# A nanobody against a Haloferax DUSAM domain

Our target is a DUSAM domain-containing protein from Haloferax, or possibly just one domain of it. The site is a mostly helical surface with a short loop, where hydrophobic side chains lie among charged ones.

Here is the target: MTDAVDLPVRVRDALTAAFGDAREAIRSGDTETARECTEKASRILQHKVPPSPLKEQLKHGLAAVERTVADEPLVASEYLRLMKQLLDE

And here is the starting nanobody: QVQLAETGGGLVQPGGARTLSCAASESSIRFSVMGWYRQAPGKPRELVAEINRDGDTYYGDSLKGRFTISRDNAANTVNLQMNNLAPEDTALYYCNAVSESGFDPLSYWGQGTQVTVSS

Predicted starting complex, target first:
Amino acid sequence: MTDAVDLPVRVRDALTAAFGDAREAIRSGDTETARECTEKASRILQHKVPPSPLKEQLKHGLAAVERTVADEPLVASEYLRLMKQLLDE
Amino acid sequence: QVQLAETGGGLVQPGGARTLSCAASESSIRFSVMGWYRQAPGKPRELVAEINRDGDTYYGDSLKGRFTISRDNAANTVNLQMNNLAPEDTALYYCNAVSESGFDPLSYWGQGTQVTVSS
């Protein structure tokens, strides 16, 4: 049994890029840009990803990034890494 | 019950060097990433450096070339070699580590160790 959703390459690439851009912003201390990147990822997820276990995991991860980006940036960065890893499965 | 303990802080003259060390109280916990943050009075906390289990490093933009991070996975320690220190490096330096705990990583912080650079 697989949790993978068969996403179009363009959607997978857009999410991966948004997660990467958020990680770079977090490392630079640019919380505002990080939030903009995760909001973009949320819109892509909402409109371009069908209901699935993957979608729910990514929603959880994006919410966790929002909760942690200001005070726990290393945690936020790790959530983004884990979400990118889910897309590569 | 995991605790992080920093050592190596203190007073140093400009141009000097320091090695900060951070050790976890338990060697059995696995950290996916360990790193250092610093905060000077009146400034926001900033990333100094981070290192993952594979040895991949990332350094804060203002620190290029002067600082080197390393870790010992078996000992659960992370070190920060700081060279050519300047007064702007004066700050409280915090060790930070994030556990491997599935999809819900957990953070651990040390109490901080003060580095003061003055002439």

Numbering runs sequentially along each chain, without an antibody scheme. The nanobody's CDR3 covers target Leu74, Val75, Tyr79 and Leu82, CDR1 meets Glu78, CDR2 reaches Arg27, and the framework lies against Asp71 to Pro73. All structures and binding changes come from a model's predictions for each variant, not from measurement.

## CDR2 and CDR3

We begin with Tyr58Leu/Val98Ile/Asp104Tyr. In CDR2, Tyr58 rests on target Arg27. In CDR3, Val98 touches target Leu74, Val75 and Glu78, and Asp104 hydrogen-bonds to His60 and Tyr79. The mutant is predicted to bind far more weakly than the start. It cannot be placed reliably on the target, and we cannot single out a culprit.

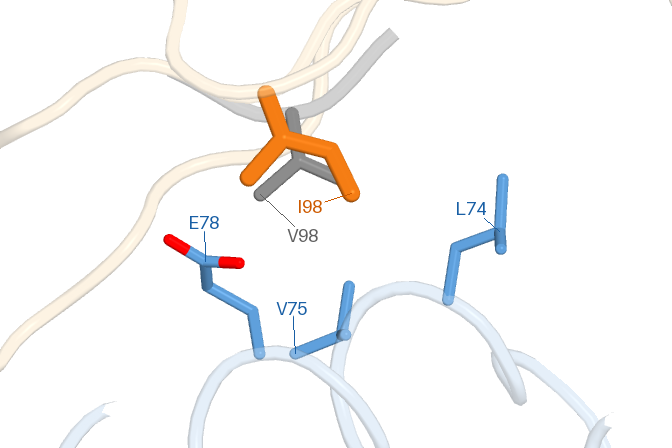
Val98Ile, with the old side chain in gray, the new one in orange, and target Leu74, Val75 and Glu78 in blue. Each close-up shows one of several predicted models, with close polar atoms joined by dashes; the discussion ignores those that don't recur across predictions.

Next is Gly102Ala/Phe103Val/Pro105Trp, all in CDR3. Gly102 grazes target Leu82, Phe103 lies against His60, Leu82, Met83 and Leu86, and Pro105 against Glu78, Tyr79 and Leu82. We get a large predicted loss. The nanobody sits differently: Ala102 reaches target Leu86, Val103 hardly makes contact, and Trp105 takes over the phenylalanine's former partners. Perhaps the original arrangement cannot accommodate this redistribution of bulk.

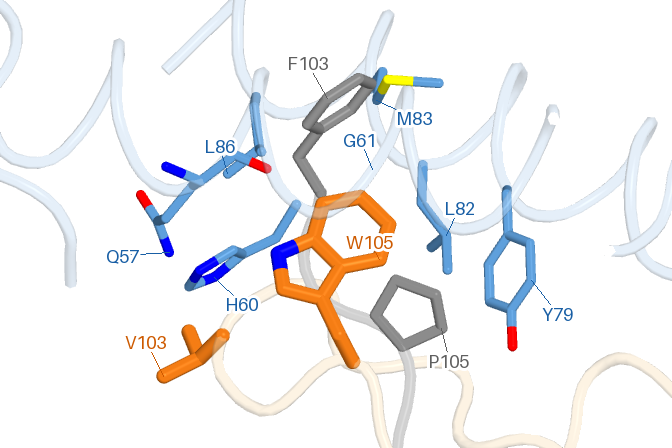
Pro105Trp and Phe103Val near target Gln57, His60, Tyr79 and Leu82, with the old binder laid onto the new pose.

Tyr58Gly removes the ring that rests on target Arg27 and changes nothing else. This is predicted to impair binding severely, and no dependable pose emerges. Aromatic rings stack well against arginine, so losing that support is a plausible cause.

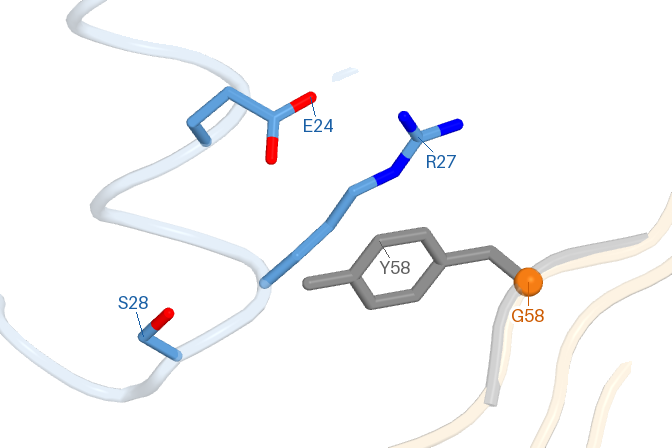
Tyr58Gly laid onto the earlier design's pose, near target Glu24, Arg27 and Ser28.

Val98Lys puts a positive charge where valine touches target Leu74, Val75 and Glu78. In silico, it underperforms badly. The lysine forms a salt bridge with target Glu72, but the nanobody shifts, and its Ser32 and Val33 lose their contacts with Glu78. A long, charged side chain probably fits poorly over this hydrophobic patch.

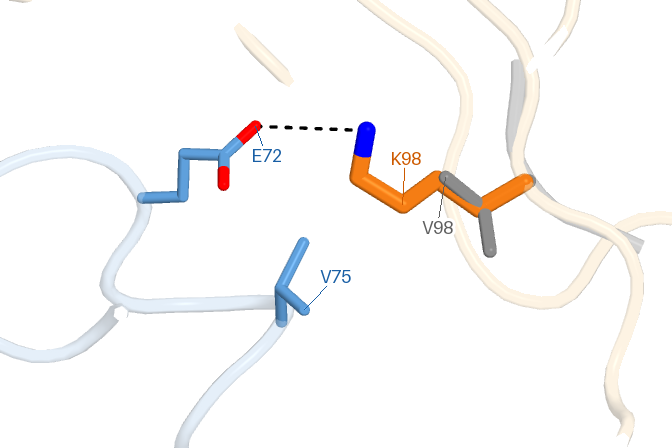
Val98Lys beside target Glu72 and Val75, with the old binder laid onto the new pose.

What about Glu50Met? This CDR2 glutamate forms a salt bridge with target Arg27 and touches Leu74. The predicted loss is large, and the placement too uncertain to read contacts from. Methionine has a similar reach but no charge, which suggests that the salt bridge matters.

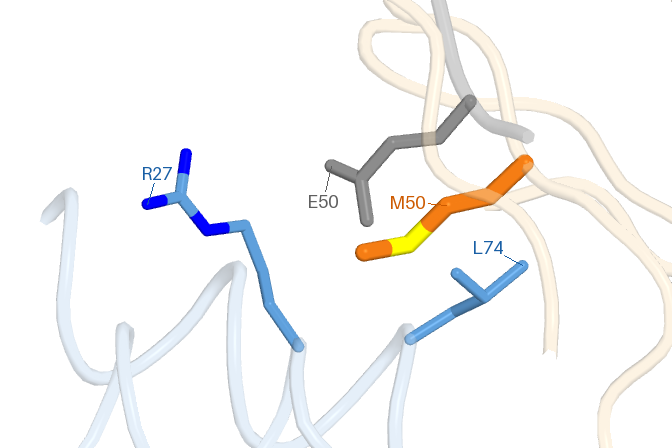
Glu50Met beside target Arg27 and Leu74.

Tyr58Gln offers target Arg27 a polar amide in place of the ring. The mutant is predicted to bind much more weakly, again without a trustworthy pose. Taken with glycine, this suggests that the position needs tyrosine's flat surface.

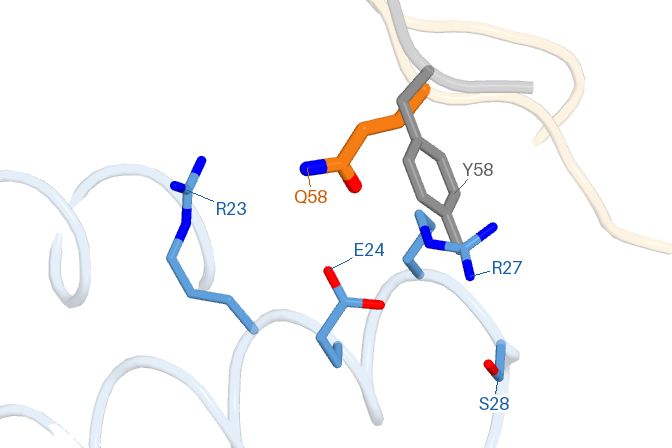
Tyr58Gln near target Arg23, Glu24, Arg27 and Ser28.

## Along the helix from Leu74 to Leu82

Still working from the start, we try Val98Ile/Glu100Arg/Pro105Leu. Val98 touches target Leu74, Val75 and Glu78, Glu100 in CDR3 has no consistent partner, and Pro105 meets Glu78, Tyr79 and Leu82. This is a predicted gain, and all three mutations carry forward as the best design so far.

Leu105 keeps proline's partners, adds target Val75 and makes a backbone hydrogen bond to Tyr79. Arg100 leans on target Leu82, Ile98 keeps Leu74 and Val75, and framework Tyr37 gains Leu74. Leucine's reach and free backbone NH offer an attractive explanation, but the credit belongs to the set.

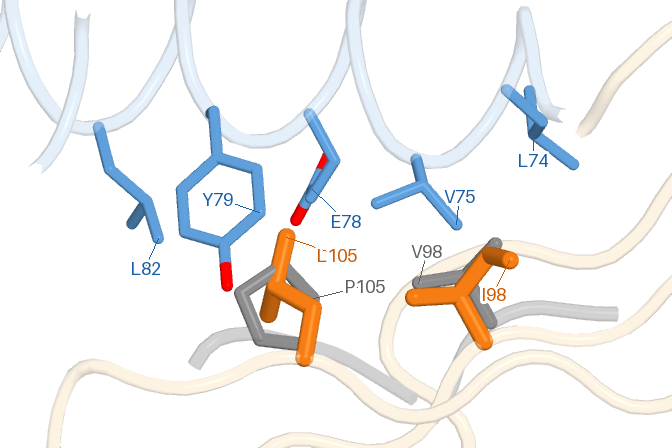
Pro105Leu and Val98Ile against target Leu74, Val75, Glu78, Tyr79 and Leu82.

On that background comes Val33Phe/Ile98Val/Leu105Val. Val33, in CDR1, touches target Leu74 and Glu78, Ile98 covers Leu74 and Val75, and Leu105 spans Val75 to Leu82. Predicted binding falls sharply. Phe33 adds target Arg23 and Arg81, Val98 keeps both partners, and Val105 loses Leu82. Crowding at 33 or shorter reach at 105 could be responsible.

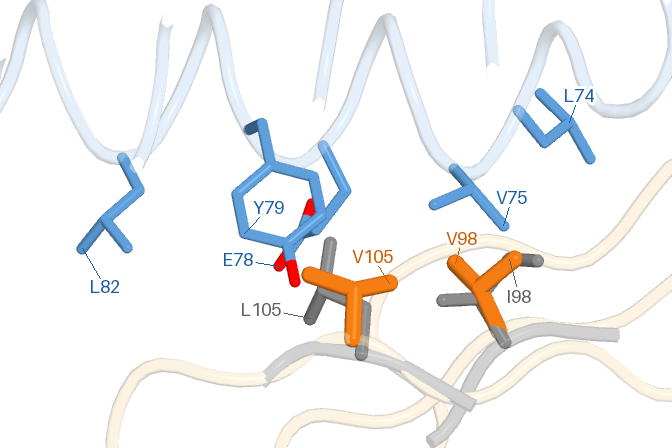
Leu105Val and Ile98Val against target Leu74, Val75, Glu78, Tyr79 and Leu82.

## The polar edges

Asp104Arg reverses the charge of a residue that now hydrogen-bonds only to target His60. The mutant underperforms the best design so far in silico. Arginine merely brushes target Tyr79, so the cost may lie in losing aspartate's bond to the histidine.

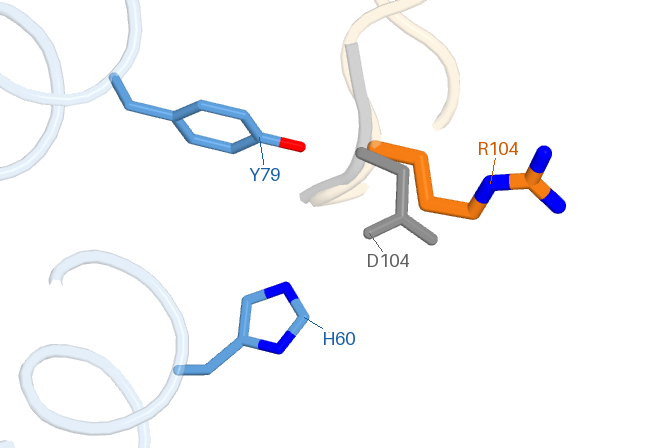
Asp104Arg near target His60 and Tyr79.

Across the interface, Glu50Trp replaces the glutamate that pairs with target Arg27 and touches Leu74. It is predicted to impair binding. Tryptophan keeps Leu74, but the salt bridge goes, as does the contact between framework Leu47 and Arg27. As with methionine, hydrophobic surface seems a poor substitute for the charge.

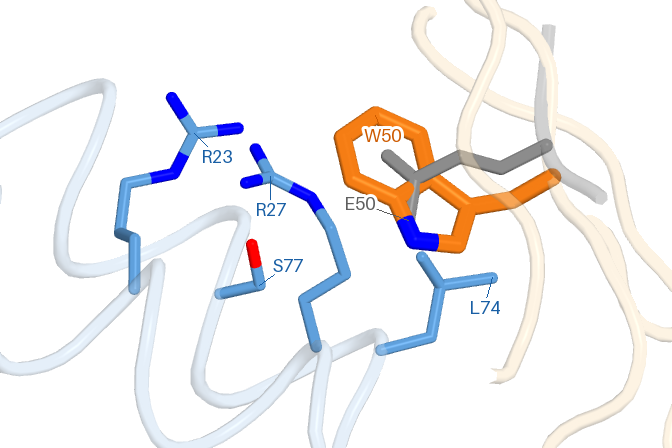
Glu50Trp among target Arg23, Arg27, Leu74 and Ser77.

## CDR1 and CDR3 over the helix

Now consider Gly35Ser/Arg100Ile/Leu105Arg. Gly35, in CDR1, just grazes target Leu74, Arg100 rests on Leu82, and Leu105 covers Val75, Glu78, Tyr79 and Leu82. The result is a predicted loss. In a shifted pose, Arg105 pairs with target Glu72, Ile100 covers Glu78, Tyr79 and Leu82, and Ser35 has no lasting contact. As with lysine at 98, a new salt bridge may come at the expense of the existing fit, though this mutant doesn't isolate that.

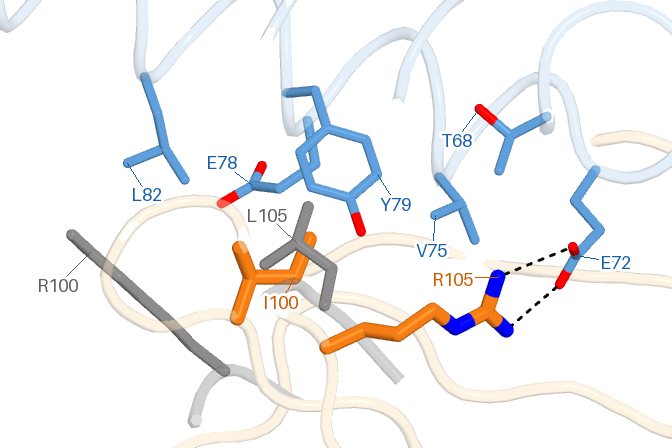
Leu105Arg and Arg100Ile near target Glu72, Val75, Glu78, Tyr79 and Leu82.

Val33Ile adds a single carbon where valine meets target Leu74 and Glu78. This mutant is predicted to bind more weakly. Its partners are unchanged, so the contacts don't explain the result; space may simply be tight.

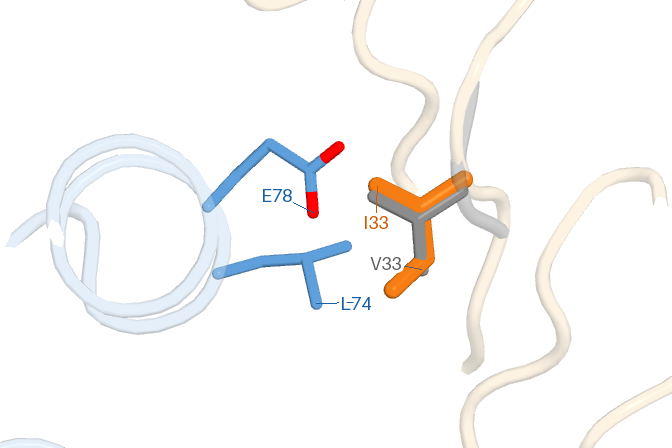
Val33Ile against target Leu74 and Glu78.

Arg100Phe/Leu105Pro/Ser107Gly changes the arginine on target Leu82, the leucine spanning Val75 to Leu82, and a CDR3 serine that hydrogen-bonds to Glu72. We see a large predicted loss. Phe100 lies along target Glu78, Tyr79 and Leu82, but Pro105 only skims Tyr79, Gly107 has no stable partner, and framework Arg45 loses its bond to the Asp71 backbone. The new ring apparently cannot make up for those anchors.

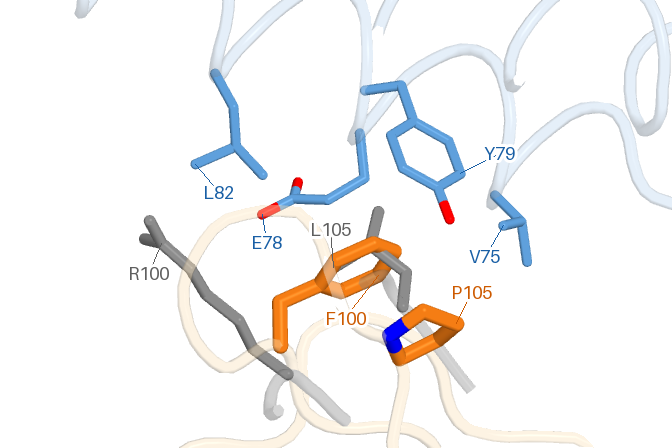
Leu105Pro and Arg100Phe near target Val75, Glu78, Tyr79 and Leu82.

## The tip and base of CDR3

Phe103Tyr adds a hydroxyl to a ring that, in the best design so far, makes only glancing contact with target Gln57, His60 and Tyr79. Predicted binding weakens. Tyrosine brushes the same residues, leaving no clear explanation in the contacts.

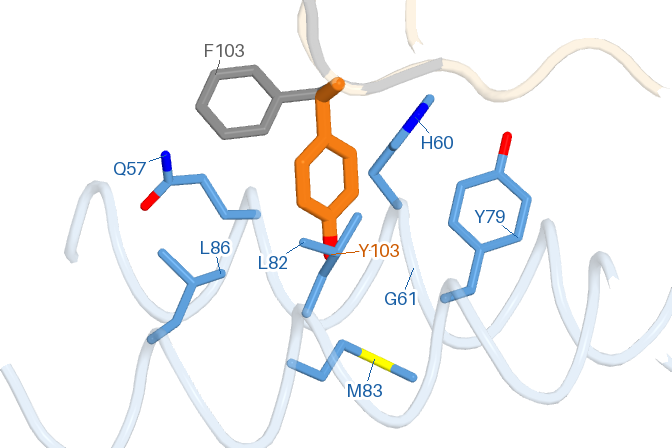
Phe103Tyr near target Gln57, His60, Tyr79, Leu82 and Leu86.

At the base of CDR3, Asn96Leu makes a residue touching target Leu74 hydrophobic. It underperforms by a wide margin in silico. Leucine still touches Leu74, and binder Phe103 gains Met83, but framework Arg45 and Trp109 lose their hydrogen bonds to target Asp71 and Glu72. The asparagine may help seat the framework against that loop.

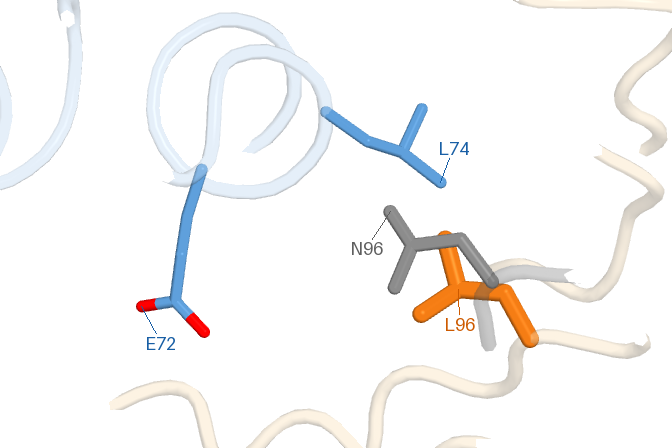
Asn96Leu beside target Glu72 and Leu74.

Gly35Trp/Tyr58Trp/Phe103Val alters all three CDRs: the glycine grazing target Leu74, the tyrosine on Arg27, and the phenylalanine skimming Gln57, His60 and Tyr79. It is predicted to bind far more weakly. Trp35 reaches target Pro73, Leu74 and Ser77, Trp58 keeps Arg27, and Val103 meets His60. However, binder Tyr37 loses Pro73 and Leu74, and Ser32 loses its bond to Glu78. Trp35 may be displacing Tyr37, although any of the mutations could contribute.

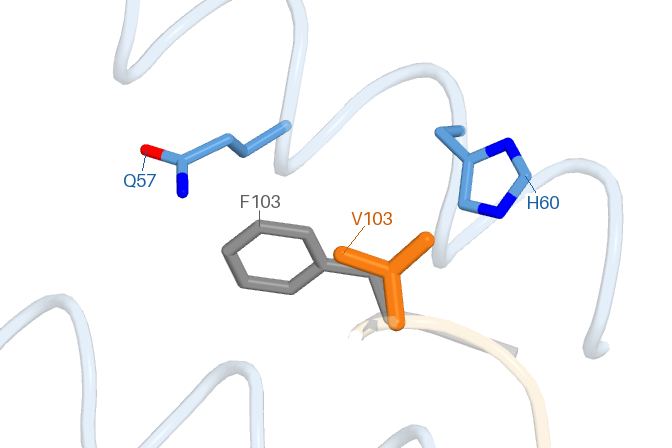
Phe103Val beside target Gln57 and His60.

Ile98Val, on its own, trims the side chain lying on target Leu74 and Val75. The mutant is predicted to bind more tightly and becomes the best design so far. Valine keeps the same partners, so the contacts don't show why, but it may fit with less strain. The earlier triple mutant therefore probably gained despite its isoleucine.

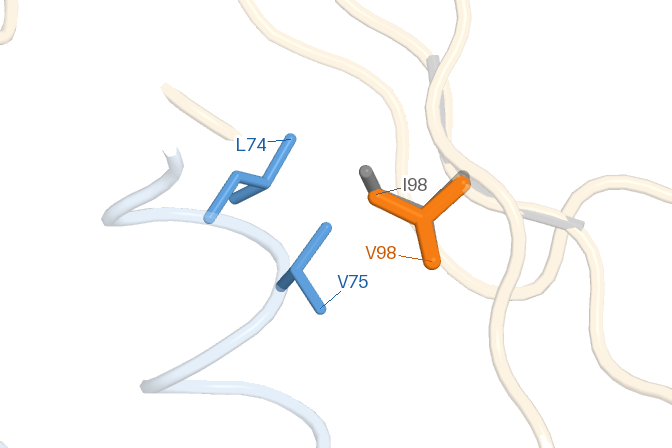
Ile98Val against target Leu74 and Val75.

From there, Leu106Arg changes a CDR3 residue with no regular target contact. Predicted binding is essentially unchanged, and we keep leucine. Arginine finds no partner either, which probably explains the indifference.

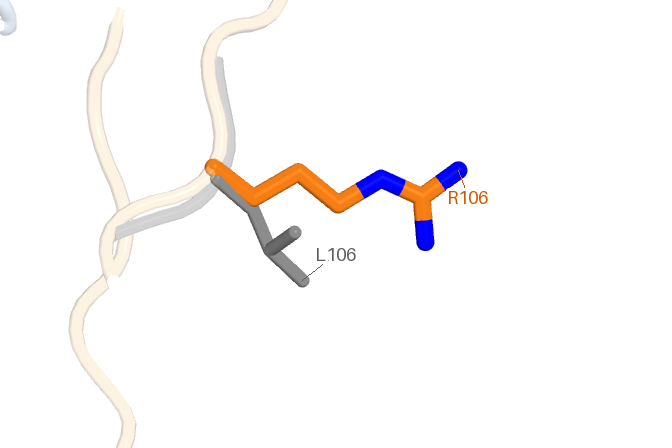
Leu106Arg, with no target residue close enough to be drawn.

## The whole interface

The best design overall is the starting nanobody with Glu100Arg/Pro105Leu. It is predicted to bind far more tightly than the start, and its interface is modelled with confidence.

Here is its sequence: QVQLAETGGGLVQPGGARTLSCAASESSIRFSVMGWYRQAPGKPRELVAEINRDGDTYYGDSLKGRFTISRDNAANTVNLQMNNLAPEDTALYYCNAVSRSGFDLLSYWGQGTQVTVSS

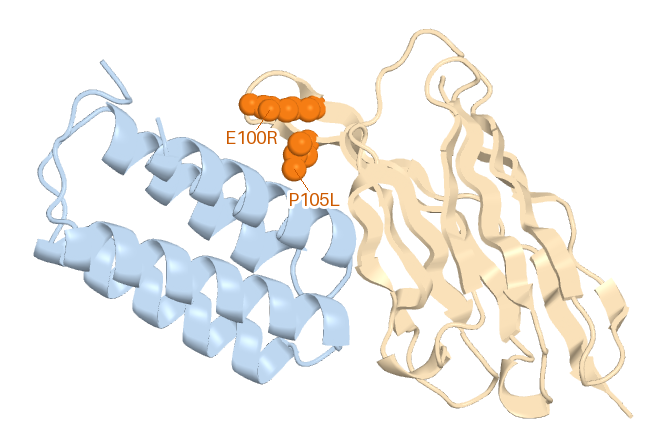
The final complex, with the target in pale blue, the binder in pale orange, and Glu100Arg and Pro105Leu as orange spheres.

So what does this target want? Around its Leu74 and Val75, the predictions favor compact binder residues: valine at 33 and 98, asparagine at 96, and perhaps glycine at 35. Toward target Tyr79 and Leu82, they favor Leu105 and Arg100 as a pair, even though that arginine lies near the like charge of target Arg81. At the CDR3 tip, phenylalanine is preferred to tyrosine at 103 and aspartate to arginine at 104, although Asp104 is not a steady contact in the final model.

At the edges, the predictions favor an acidic Glu50 and an aromatic Tyr58 facing target Arg27. The best design also keeps hydrogen bonds from binder Ser32 to target Glu78, from Arg45 to the Asp71 backbone, and from Ser107 and Trp109 to Glu72.

The predictions argue against extra bulk around target Leu74, against removing Arg27's partners, and against a positive charge at binder position 98 and probably 105. On this surface, they favor preserving the existing fit over adding a contact that disturbs it.